# Nanobody design against a probable nicotinate-nucleotide adenylyltransferase

The target is a probable nicotinate-nucleotide adenylyltransferase from Actinomycetota.

Target sequence: MHIDKNLTRIGIFGGTFDPIHVGHLVAAVNAKAQARLDKVLMVVANVPWQKEGTRALTEATTRYEIVKAAIAGVEGLEASDMEIRRGGQSYTIDTVREVARQYPNSELFLVVGADAAGGLDTWERSETLSEMVSLIIVNRPGTRIDASIKRYWRTDFVEIPALDVSSTDIRARVRDGRPLDFLLSRETIDYIARSGIYRNS

Starting nanobody, numbered sequentially along the chain: EVQLVESGGGVVQPGRSLRLSCAASGFTVSDYDMHWVRQAPGKGLEWIGNIGIDDYTEYNPSLKSLVTISRDDSTNTLYLQMNSLRAEDTAIYYCARETDFMDGSFYWGKGTLVTVSS

In silico complex, binder last:
Amino acid sequence: MHIDKNLTRIGIFGGTFDPIHVGHLVAAVNAKAQARLDKVLMVVANVPWQKEGTRALTEATTRYEIVKAAIAGVEGLEASDMEIRRGGQSYTIDTVREVARQYPNSELFLVVGADAAGGLDTWERSETLSEMVSLIIVNRPGTRIDASIKRYWRTDFVEIPALDVSSTDIRARVRDGRPLDFLLSRETIDYIARSGIYRNS
Amino acid sequence: EVQLVESGGGVVQPGRSLRLSCAASGFTVSDYDMHWVRQAPGKGLEWIGNIGIDDYTEYNPSLKSLVTISRDDSTNTLYLQMNSLRAEDTAIYYCARETDFMDGSFYWGKGTLVTVSS
Repeated sequence: MHIDKNLTRIGIFGGTFDPIHVGHLVAAVNAKAQARLDKVLMVVANVPWQKEGTRALTEATTRYEIVKAAIAGVEGLEASDMEIRRGGQSYTIDTVREVARQYPNSELFLVVGADAAGGLDTWERSETLSEMVSLIIVNRPGTRIDASIKRYWRTDFVEIPALDVSSTDIRARVRDGRPLDFLLSRETIDYIARSGIYRNS
Repeated sequence: EVQLVESGGGVVQPGRSLRLSCAASGFTVSDYDMHWVRQAPGKGLEWIGNIGIDDYTEYNPSLKSLVTISRDDSTNTLYLQMNSLRAEDTAIYYCARETDFMDGSFYWGKGTLVTVSS
């Protein structure tokens, strides 16, 4: 008798998240809902260079703590520091292999923006990666996606509202005192205020 | 297809200035966060700086007084101005475009070599 045969459906959403903002959150929750994912792992990238002269591990840990705070209480979203713990240059293939080990009875989905999807053929071991994961491409209205991506990738599309928010613009707002409300979660705003990050970077 | 082509590299004497160009195609350069990164022989990547969609620039603190990043929308080109070049500025210089709002990946150029001959 096989009454529970659905594999757990796990999304892998990688990003620098410096900081995480409404664009990331909207993409994650809509990917989860529309692609019927059980879980989305928000995997914080280990950045290979220093922006402020501090150790990358310390900066990466801060980004991870902010992601954890921002998604706290959001059902099905989970922050992951696996790339930070692994160290060095982050490659998606290594992350996917690690998630596969952690969730052996799962179907894995790589959540990417339509823009990033255009460059997938250049990713480290992209052919092997296409055998291990299906893609969820998060797309904004009016964005065109090259049909050639389906040649090698199992692909689902998720459409979201057009949001023109970037982490660079967020960091600029912190420096010049512009409002952050509704561009970031309350938890993220509070963390930035307490820690003083981005003010003099 | 997104393409980035750096140019303007070559052999240059210490103390001189040099402007590198990054010709972009397949996208509008002012719609994205753009970066310059370099790699000296035998070293890791060193971030130089970026320019955001609001023209705000950020720089590596160690290079801040020596470099300027700009762009020209009419030619769809990103620039790196470097002043008072030193032997330690010998490197391959790359431009990179950050992907959309889902950051953490980049489109990279092939790089242009700058050799500062001491």

Every structure and binding effect described here is computed, not measured.

## The CDR3 loop and CDR2

Round 1 tries F101M+D103L+S105D, and predicted binding is about the same, so the starting design remains the running best. The nanobody shifts. Phe101 lay against target Val138, Arg140 and Ile160, whereas Met101 meets target Phe13. Leu103 trades the aspartate's hydrogen bonds for packing that includes target Leu110 and Trp123, while Asp105 takes over bonding to target Thr16. Gains and losses seem to cancel.

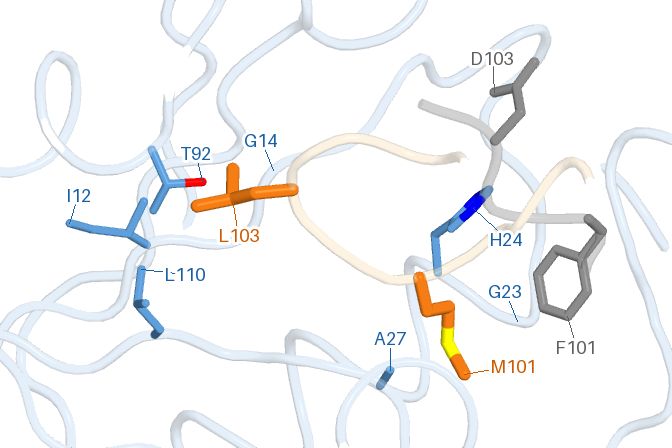
D103L and F101M near target Gly14, His24 and Leu110, with the old binder overlaid on the new pose; old side chains are gray, new ones orange and target residues blue. Throughout, dashed lines are the polar contacts of just the one model drawn; the text counts only contacts that most of the models share.

In round 2, Y107A is predicted to weaken binding. Binder Tyr107 hydrogen-bonds to the target backbone at Asp115 and Gly119, which a methyl side chain cannot do. That loss is a plausible cause, although the variant cannot be placed reliably.

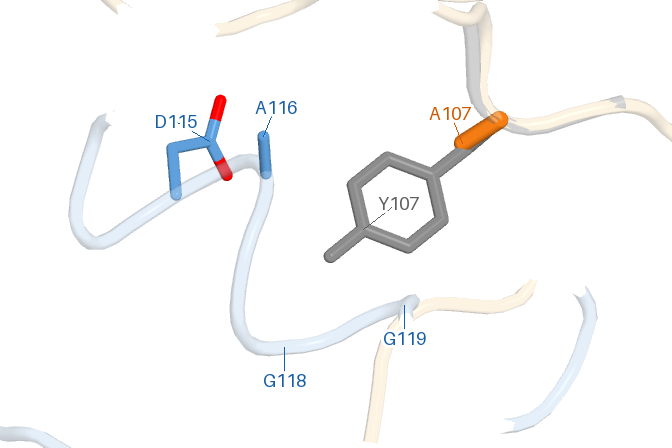
Y107A overlaid on the earlier pose, beside target Asp115, Ala116, Gly118 and Gly119.

Round 3, D54L+F101P, is disfavored by the calculation. Leucine cannot keep binder Asp54's salt bridge to target Arg178, and proline removes the ring at 101 while constraining a backbone that was bonded to target His24. No dependable structure emerges to show which matters more.

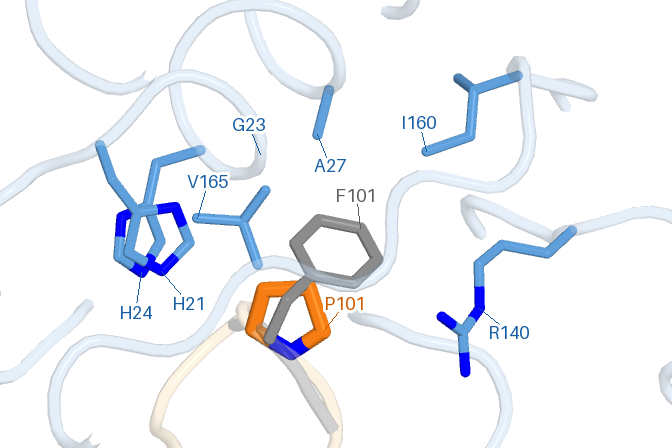
F101P among target His24, Ala27, Arg140 and Ile160.

With R97H+F101I+G104N in round 4, the modelled interface deteriorates. His97 loses the arginine's salt bridge to target Asp115, Ile101 leaves the phenylalanine's partners for target Phe13 and Gly113, and Asn104 only grazes target Gly14 and Gly15. The new contacts apparently fail to repay the losses.

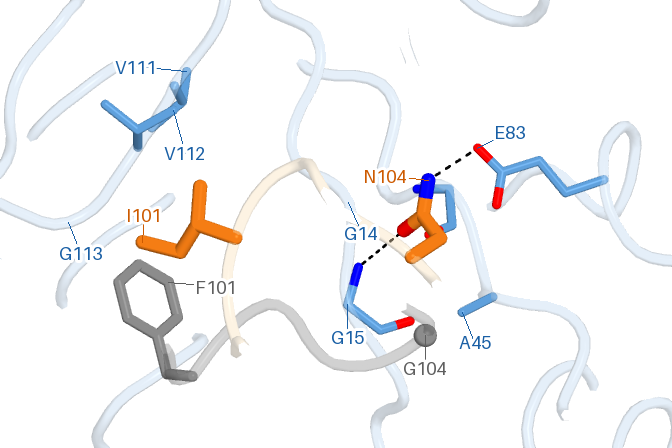
F101I and G104N near target Gly14, Gly15 and Gly113, with the old binder overlaid on the new pose.

Round 5 brings D54R+D100M, which leaves predicted binding essentially level and is not kept. Arg54 replaces a like-charge approach to target Asp169 with packing and bonds to the target's Asp164 backbone, but gives up the bridge to target Arg178. Met100 keeps a backbone bond to target Asp115 and loses the bridge to target Arg140. Relief of repulsion may offset the lost ion pairs.

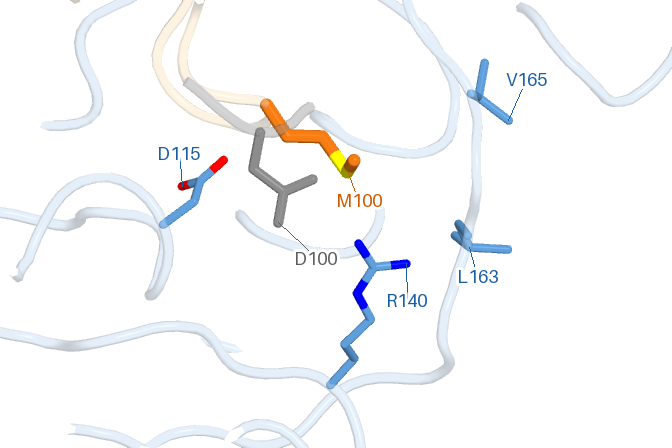
D100M beside target Asp115 and Arg140.

Round 6 makes the substitution D103E, which is predicted to strengthen binding and enters the running best. Binder Asp103 bonded to the target backbone at Thr16 and Phe17, and to target His24 and Ser167. Glu103 retains the His24 bond, reaches target His21 and the Ser167 backbone, and rests against target Ser166. The charge is unchanged, so the extra methylene probably helps by positioning the carboxylate among these hydrogen-bond donors.

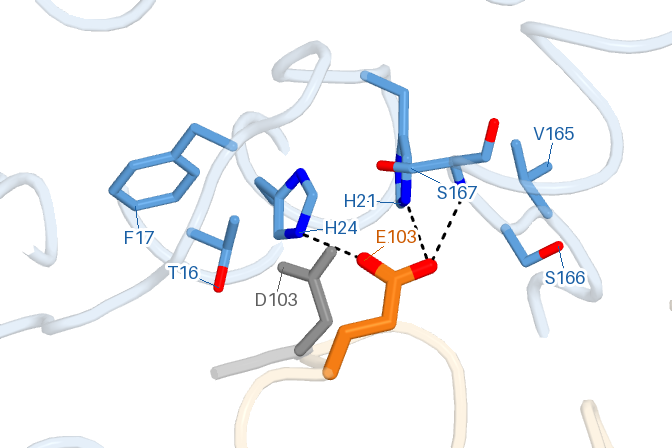
D103E with target His21, His24, Ser166 and Ser167.

In round 7, G52L+D100Y+Y107I makes predicted binding much weaker. Leu52 packs against target Thr168, and Tyr100 bonds to target Asp164. Ile107, however, keeps only a contact with target Gly119, losing the tyrosine's hydrogen bonds and broader packing, and binder Asp54 loses its salt bridge. The loss at 107 echoes round 2, though the substitutions cannot be separated here.

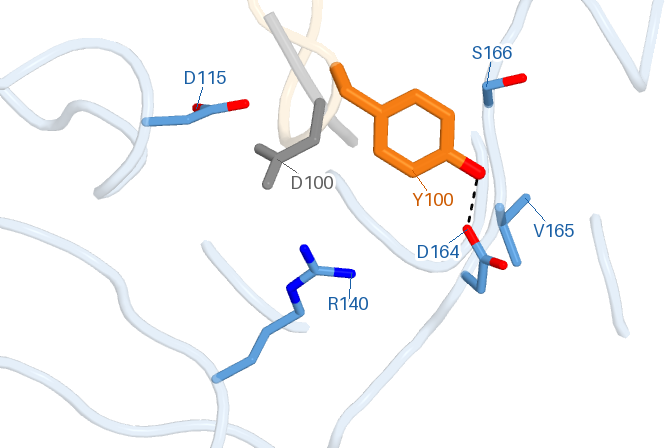
D100Y near target Asp115, Arg140 and Asp164.

The calculation favors D54G+M102E in round 8, and both substitutions are carried forward. Gly54 sheds both the repulsion from target Asp169 and the bridge to target Arg178. Binder Met102 lay among hydrophobic target residues, including Phe13, Ala27 and Val111. Glu102 instead bonds to target Thr16, His21, His24 and Ser167.

Its neighbours adjust: binder Phe101 picks up target Ala27 and Gly113, while Glu103 trades its bond to target His21 for one to the Gly113 backbone. The loop may afford losing methionine because the phenylalanine covers part of the vacated surface.

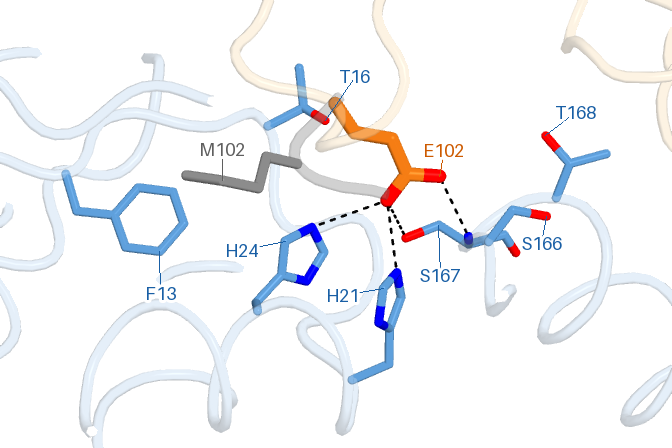
M102E with target Phe13, Thr16, His21, His24 and Ser167.

Round 9 adds G54Q+D55G+D100I, and the modelled interface improves, giving a new running best. Where glycine made no steady contact, Gln54 bonds to the target's Asp164 backbone and lies against target Asp169, which Gly55 just brushes. Ile100 keeps the backbone bond and packing at target Asp115 without a like charge, but forfeits the bridge to target Arg140. Removing acids near an acidic surface plausibly helps, although the nanobody also shifts and its Arg97 loses the bridge to Asp115.

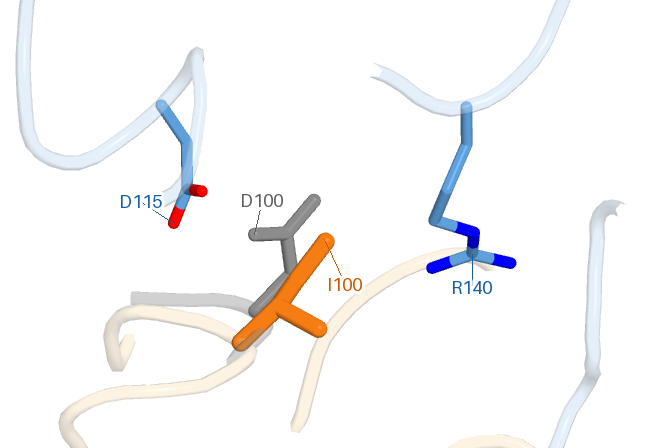
D100I beside target Asp115 and Arg140.

## CDR1 and the neighbouring loops

Round 10, D31H+F101S, is strongly disfavored by the calculation. His31 ends a like-charge approach to target Asp164 but finds no steady partner. Binder Phe101 was nestled among target Phe13, Gly23, Ala27, Gly113, Val138 and Ile160, whereas Ser101 meets only target Val112. Emptying this largely nonpolar pocket is the likelier cost.

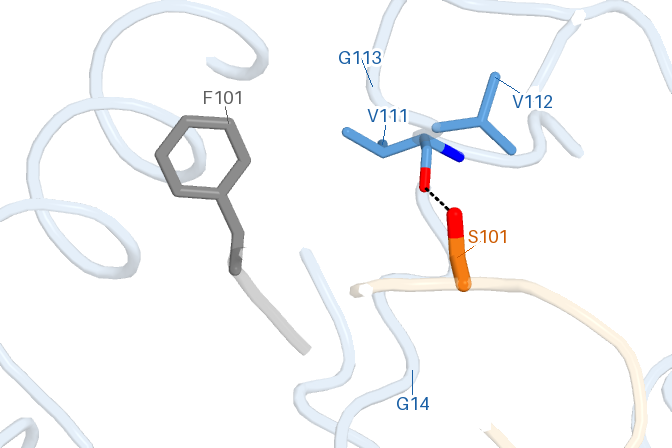
F101S near target Gly14, Val111, Val112 and Gly113, with the old binder overlaid on the new pose.

With G104I+F106D in round 11, predicted binding is weaker. Ile104 gains packing against target Trp123. Position 106, though, loses its contact with target Thr54 and its backbone bond to target Gln50, and the new aspartate sits near target Asp115. Lost contacts and added repulsion may outweigh the gain.

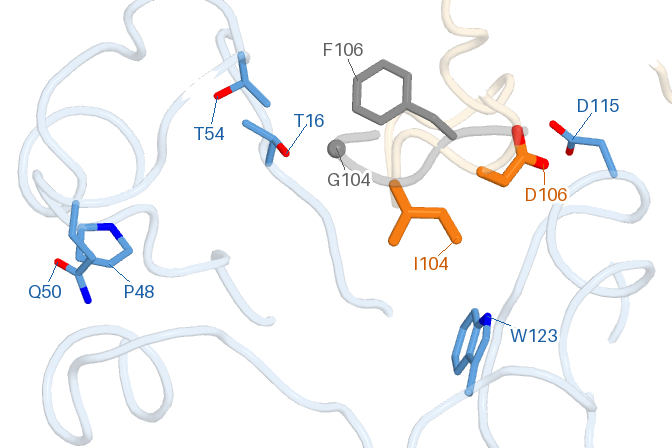
F106D and G104I with target Gln50, Thr54, Asp115 and Trp123.

Round 12 tests Y32H, which makes no appreciable difference to predicted binding, so the tyrosine stays. Either ring rests against target Asp115, suggesting that this contact does not specifically require tyrosine.

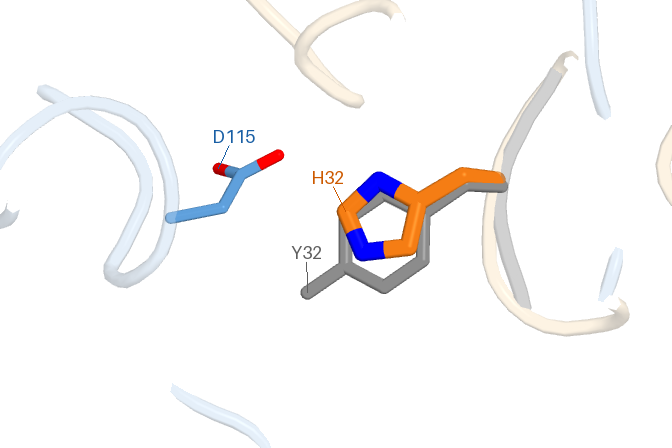
Y32H beside target Asp115.

In round 13, G55A+E103D is about neutral in the calculation and is not adopted. Ala55, like glycine, hardly reaches target Asp169. The shorter Asp103 loses the glutamate's bonds to target Phe17, His24 and Ser167, but binder Glu102 gains bonds to target His21 and His24. One acid appears to cover for its neighbour.

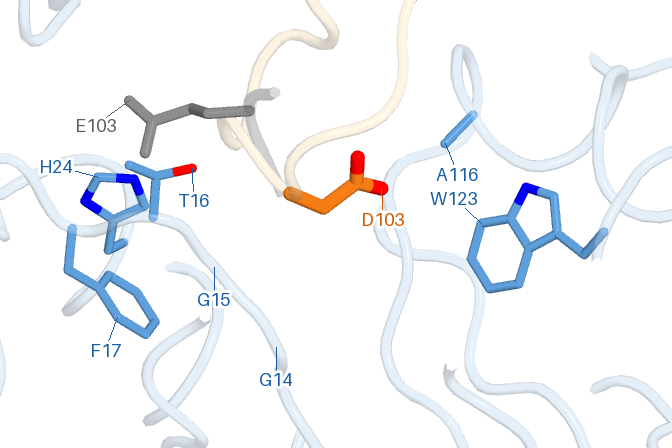
E103D near target Thr16, Phe17 and His24.

Round 14 introduces D33H, and the modelled interface deteriorates sharply. His33 hydrogen-bonds to target Ser166 and Thr168, as the aspartate did, and even adds packing. Elsewhere, binder Asn50 loses its bond to Thr168 and binder Trp47 loses touch with target Gly53. The substitution stands alone, so the position is evidently sensitive, but the contacts do not explain so large a drop.

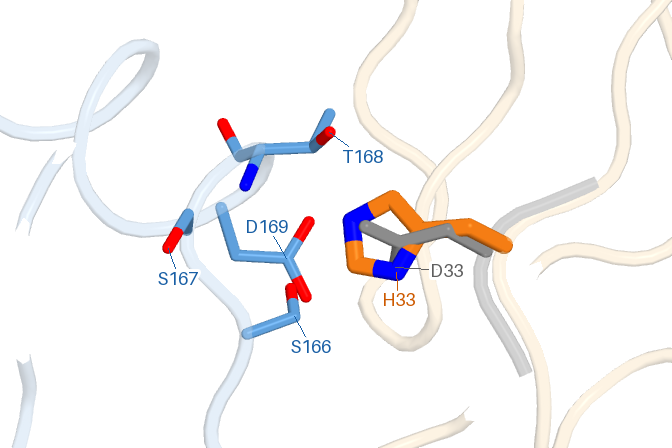
D33H beside target Ser166, Ser167, Thr168 and Asp169.

## Around binder positions 102 and 103

T99R+E102T, in round 15, is predicted to weaken binding. Arg99 keeps the threonine's contact with target Ala116 and adds target Asp115. Binder Glu102 bonded to the target backbone at Thr16 and Gly113 and leaned on target Val112, while Thr102 only skims the surface. Binder Phe101 also loses contacts, so a short, branched residue at 102 may unsettle the loop.

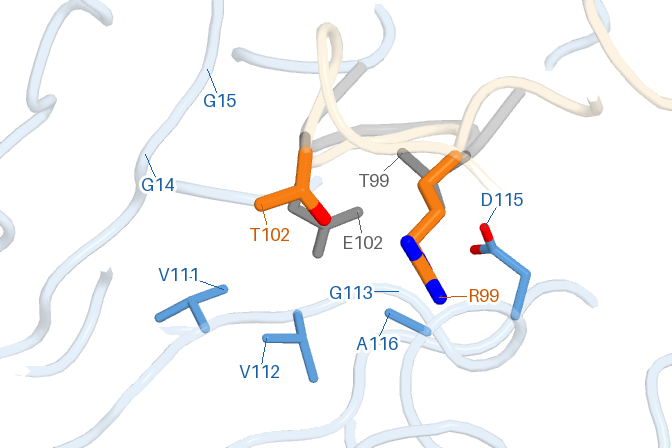
E102T and T99R with target Val112, Gly113, Asp115 and Ala116.

For D33W+E102N in round 16, predicted binding is far weaker. Tryptophan brings bulk where a small acid bonded to target Ser166 and Thr168, and asparagine shortens and neutralizes residue 102. The result fits the sensitivity seen at 33, but the variant's placement is too uncertain to assign new contacts.

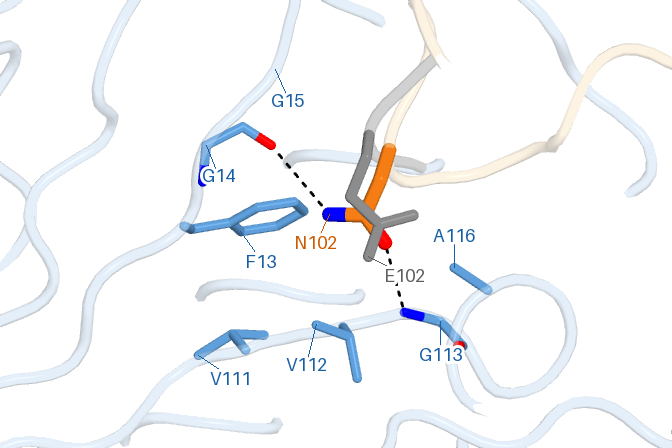
E102N near target Phe13, Val112 and Gly113.

The calculation disfavors I100E+E103D+F106Y in round 17. Glu100 forms a salt bridge to target Arg140 but returns a negative charge to the vicinity of target Asp115. Asp103 drops the bonds to target Phe17, His24 and Ser167, and Tyr106 packs against target Trp49 instead of Thr54. Since E103D was tolerated in round 13, the other substitutions or their combination may be responsible.

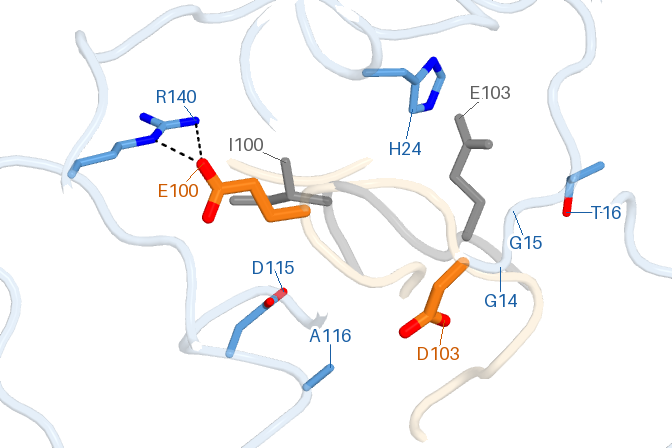
E103D and I100E with target His24, Asp115 and Arg140.

Round 18 pairs E102I+E103D, which is predicted to weaken binding greatly. Ile102 exchanges its hydrogen bonds for packing against target Phe13, Val111 and Val112, and Asp103 merely rests on target Thr16. Unlike in round 13, no neighbouring glutamate can take over at the target histidines, which probably leaves that polar site unsatisfied.

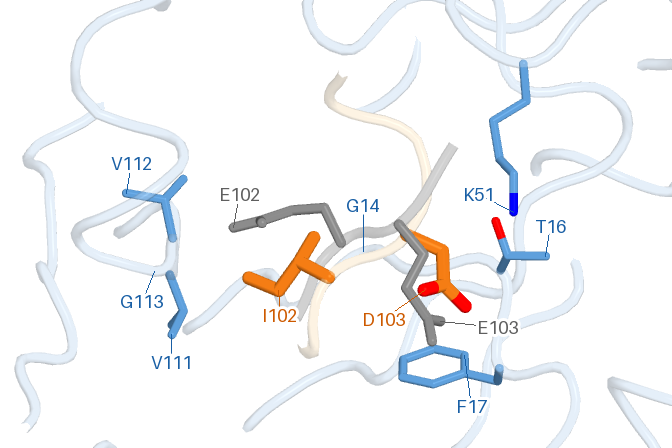
E102I and E103D near target Thr16, Phe17, Val111 and Val112.

## The interface as a whole

The best design overall comes from round 9 and carries D54Q+D55G+D100I+M102E+D103E relative to the start. Its predicted binding is much stronger than the starting nanobody's, and its interface is modelled with confidence.

Final sequence: EVQLVESGGGVVQPGRSLRLSCAASGFTVSDYDMHWVRQAPGKGLEWIGNIGIQGYTEYNPSLKSLVTISRDDSTNTLYLQMNSLRAEDTAIYYCARETIFEEGSFYWGKGTLVTVSS

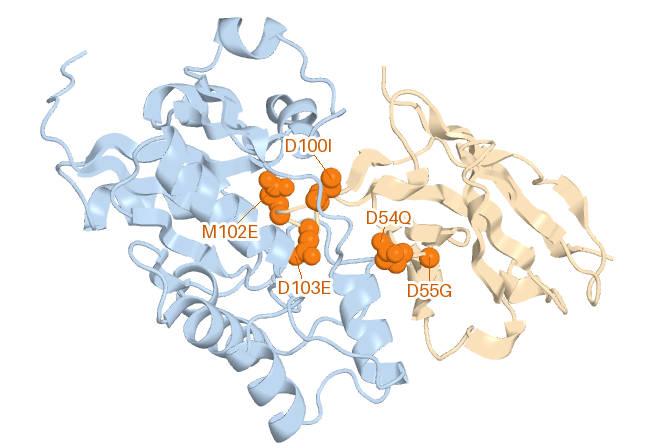
The final complex, with the target pale blue, the binder pale orange and side chains that differ from the start shown as orange spheres.

The predictions favor a CDR3 that serves a nonpolar pocket and a polar site together. Binder Phe101 supplies a large ring for the pocket around target Phe13, Ala27, Val138 and Ile160. Glutamates are preferred at 102 and 103, with at least one reaching target His24 and Ser167. Beside them, an uncharged residue such as Ile100 suits the approach to target Asp115, and Phe106 lies against target Thr54.

Outside CDR3, the predictions favor the small acidic Asp33 facing target Ser166 and Thr168, and a neutral hydrogen-bonding Gln54 near target Asp164 and Asp169. Binder Tyr56 and Glu58 engage target Arg178 and Arg171 respectively, although neither was varied. Position 32 accepts either tyrosine or histidine.

The calculations argue against bulky rings at 33, trimming Phe101 or Tyr107, replacing both glutamates, and adding acids at 100 or 106 near target Asp115. Single substitutions support the preferences at 33, 103 and 107, though Tyr107 is not among the final model's main contacts. The other preferences are inferred from substitutions made together.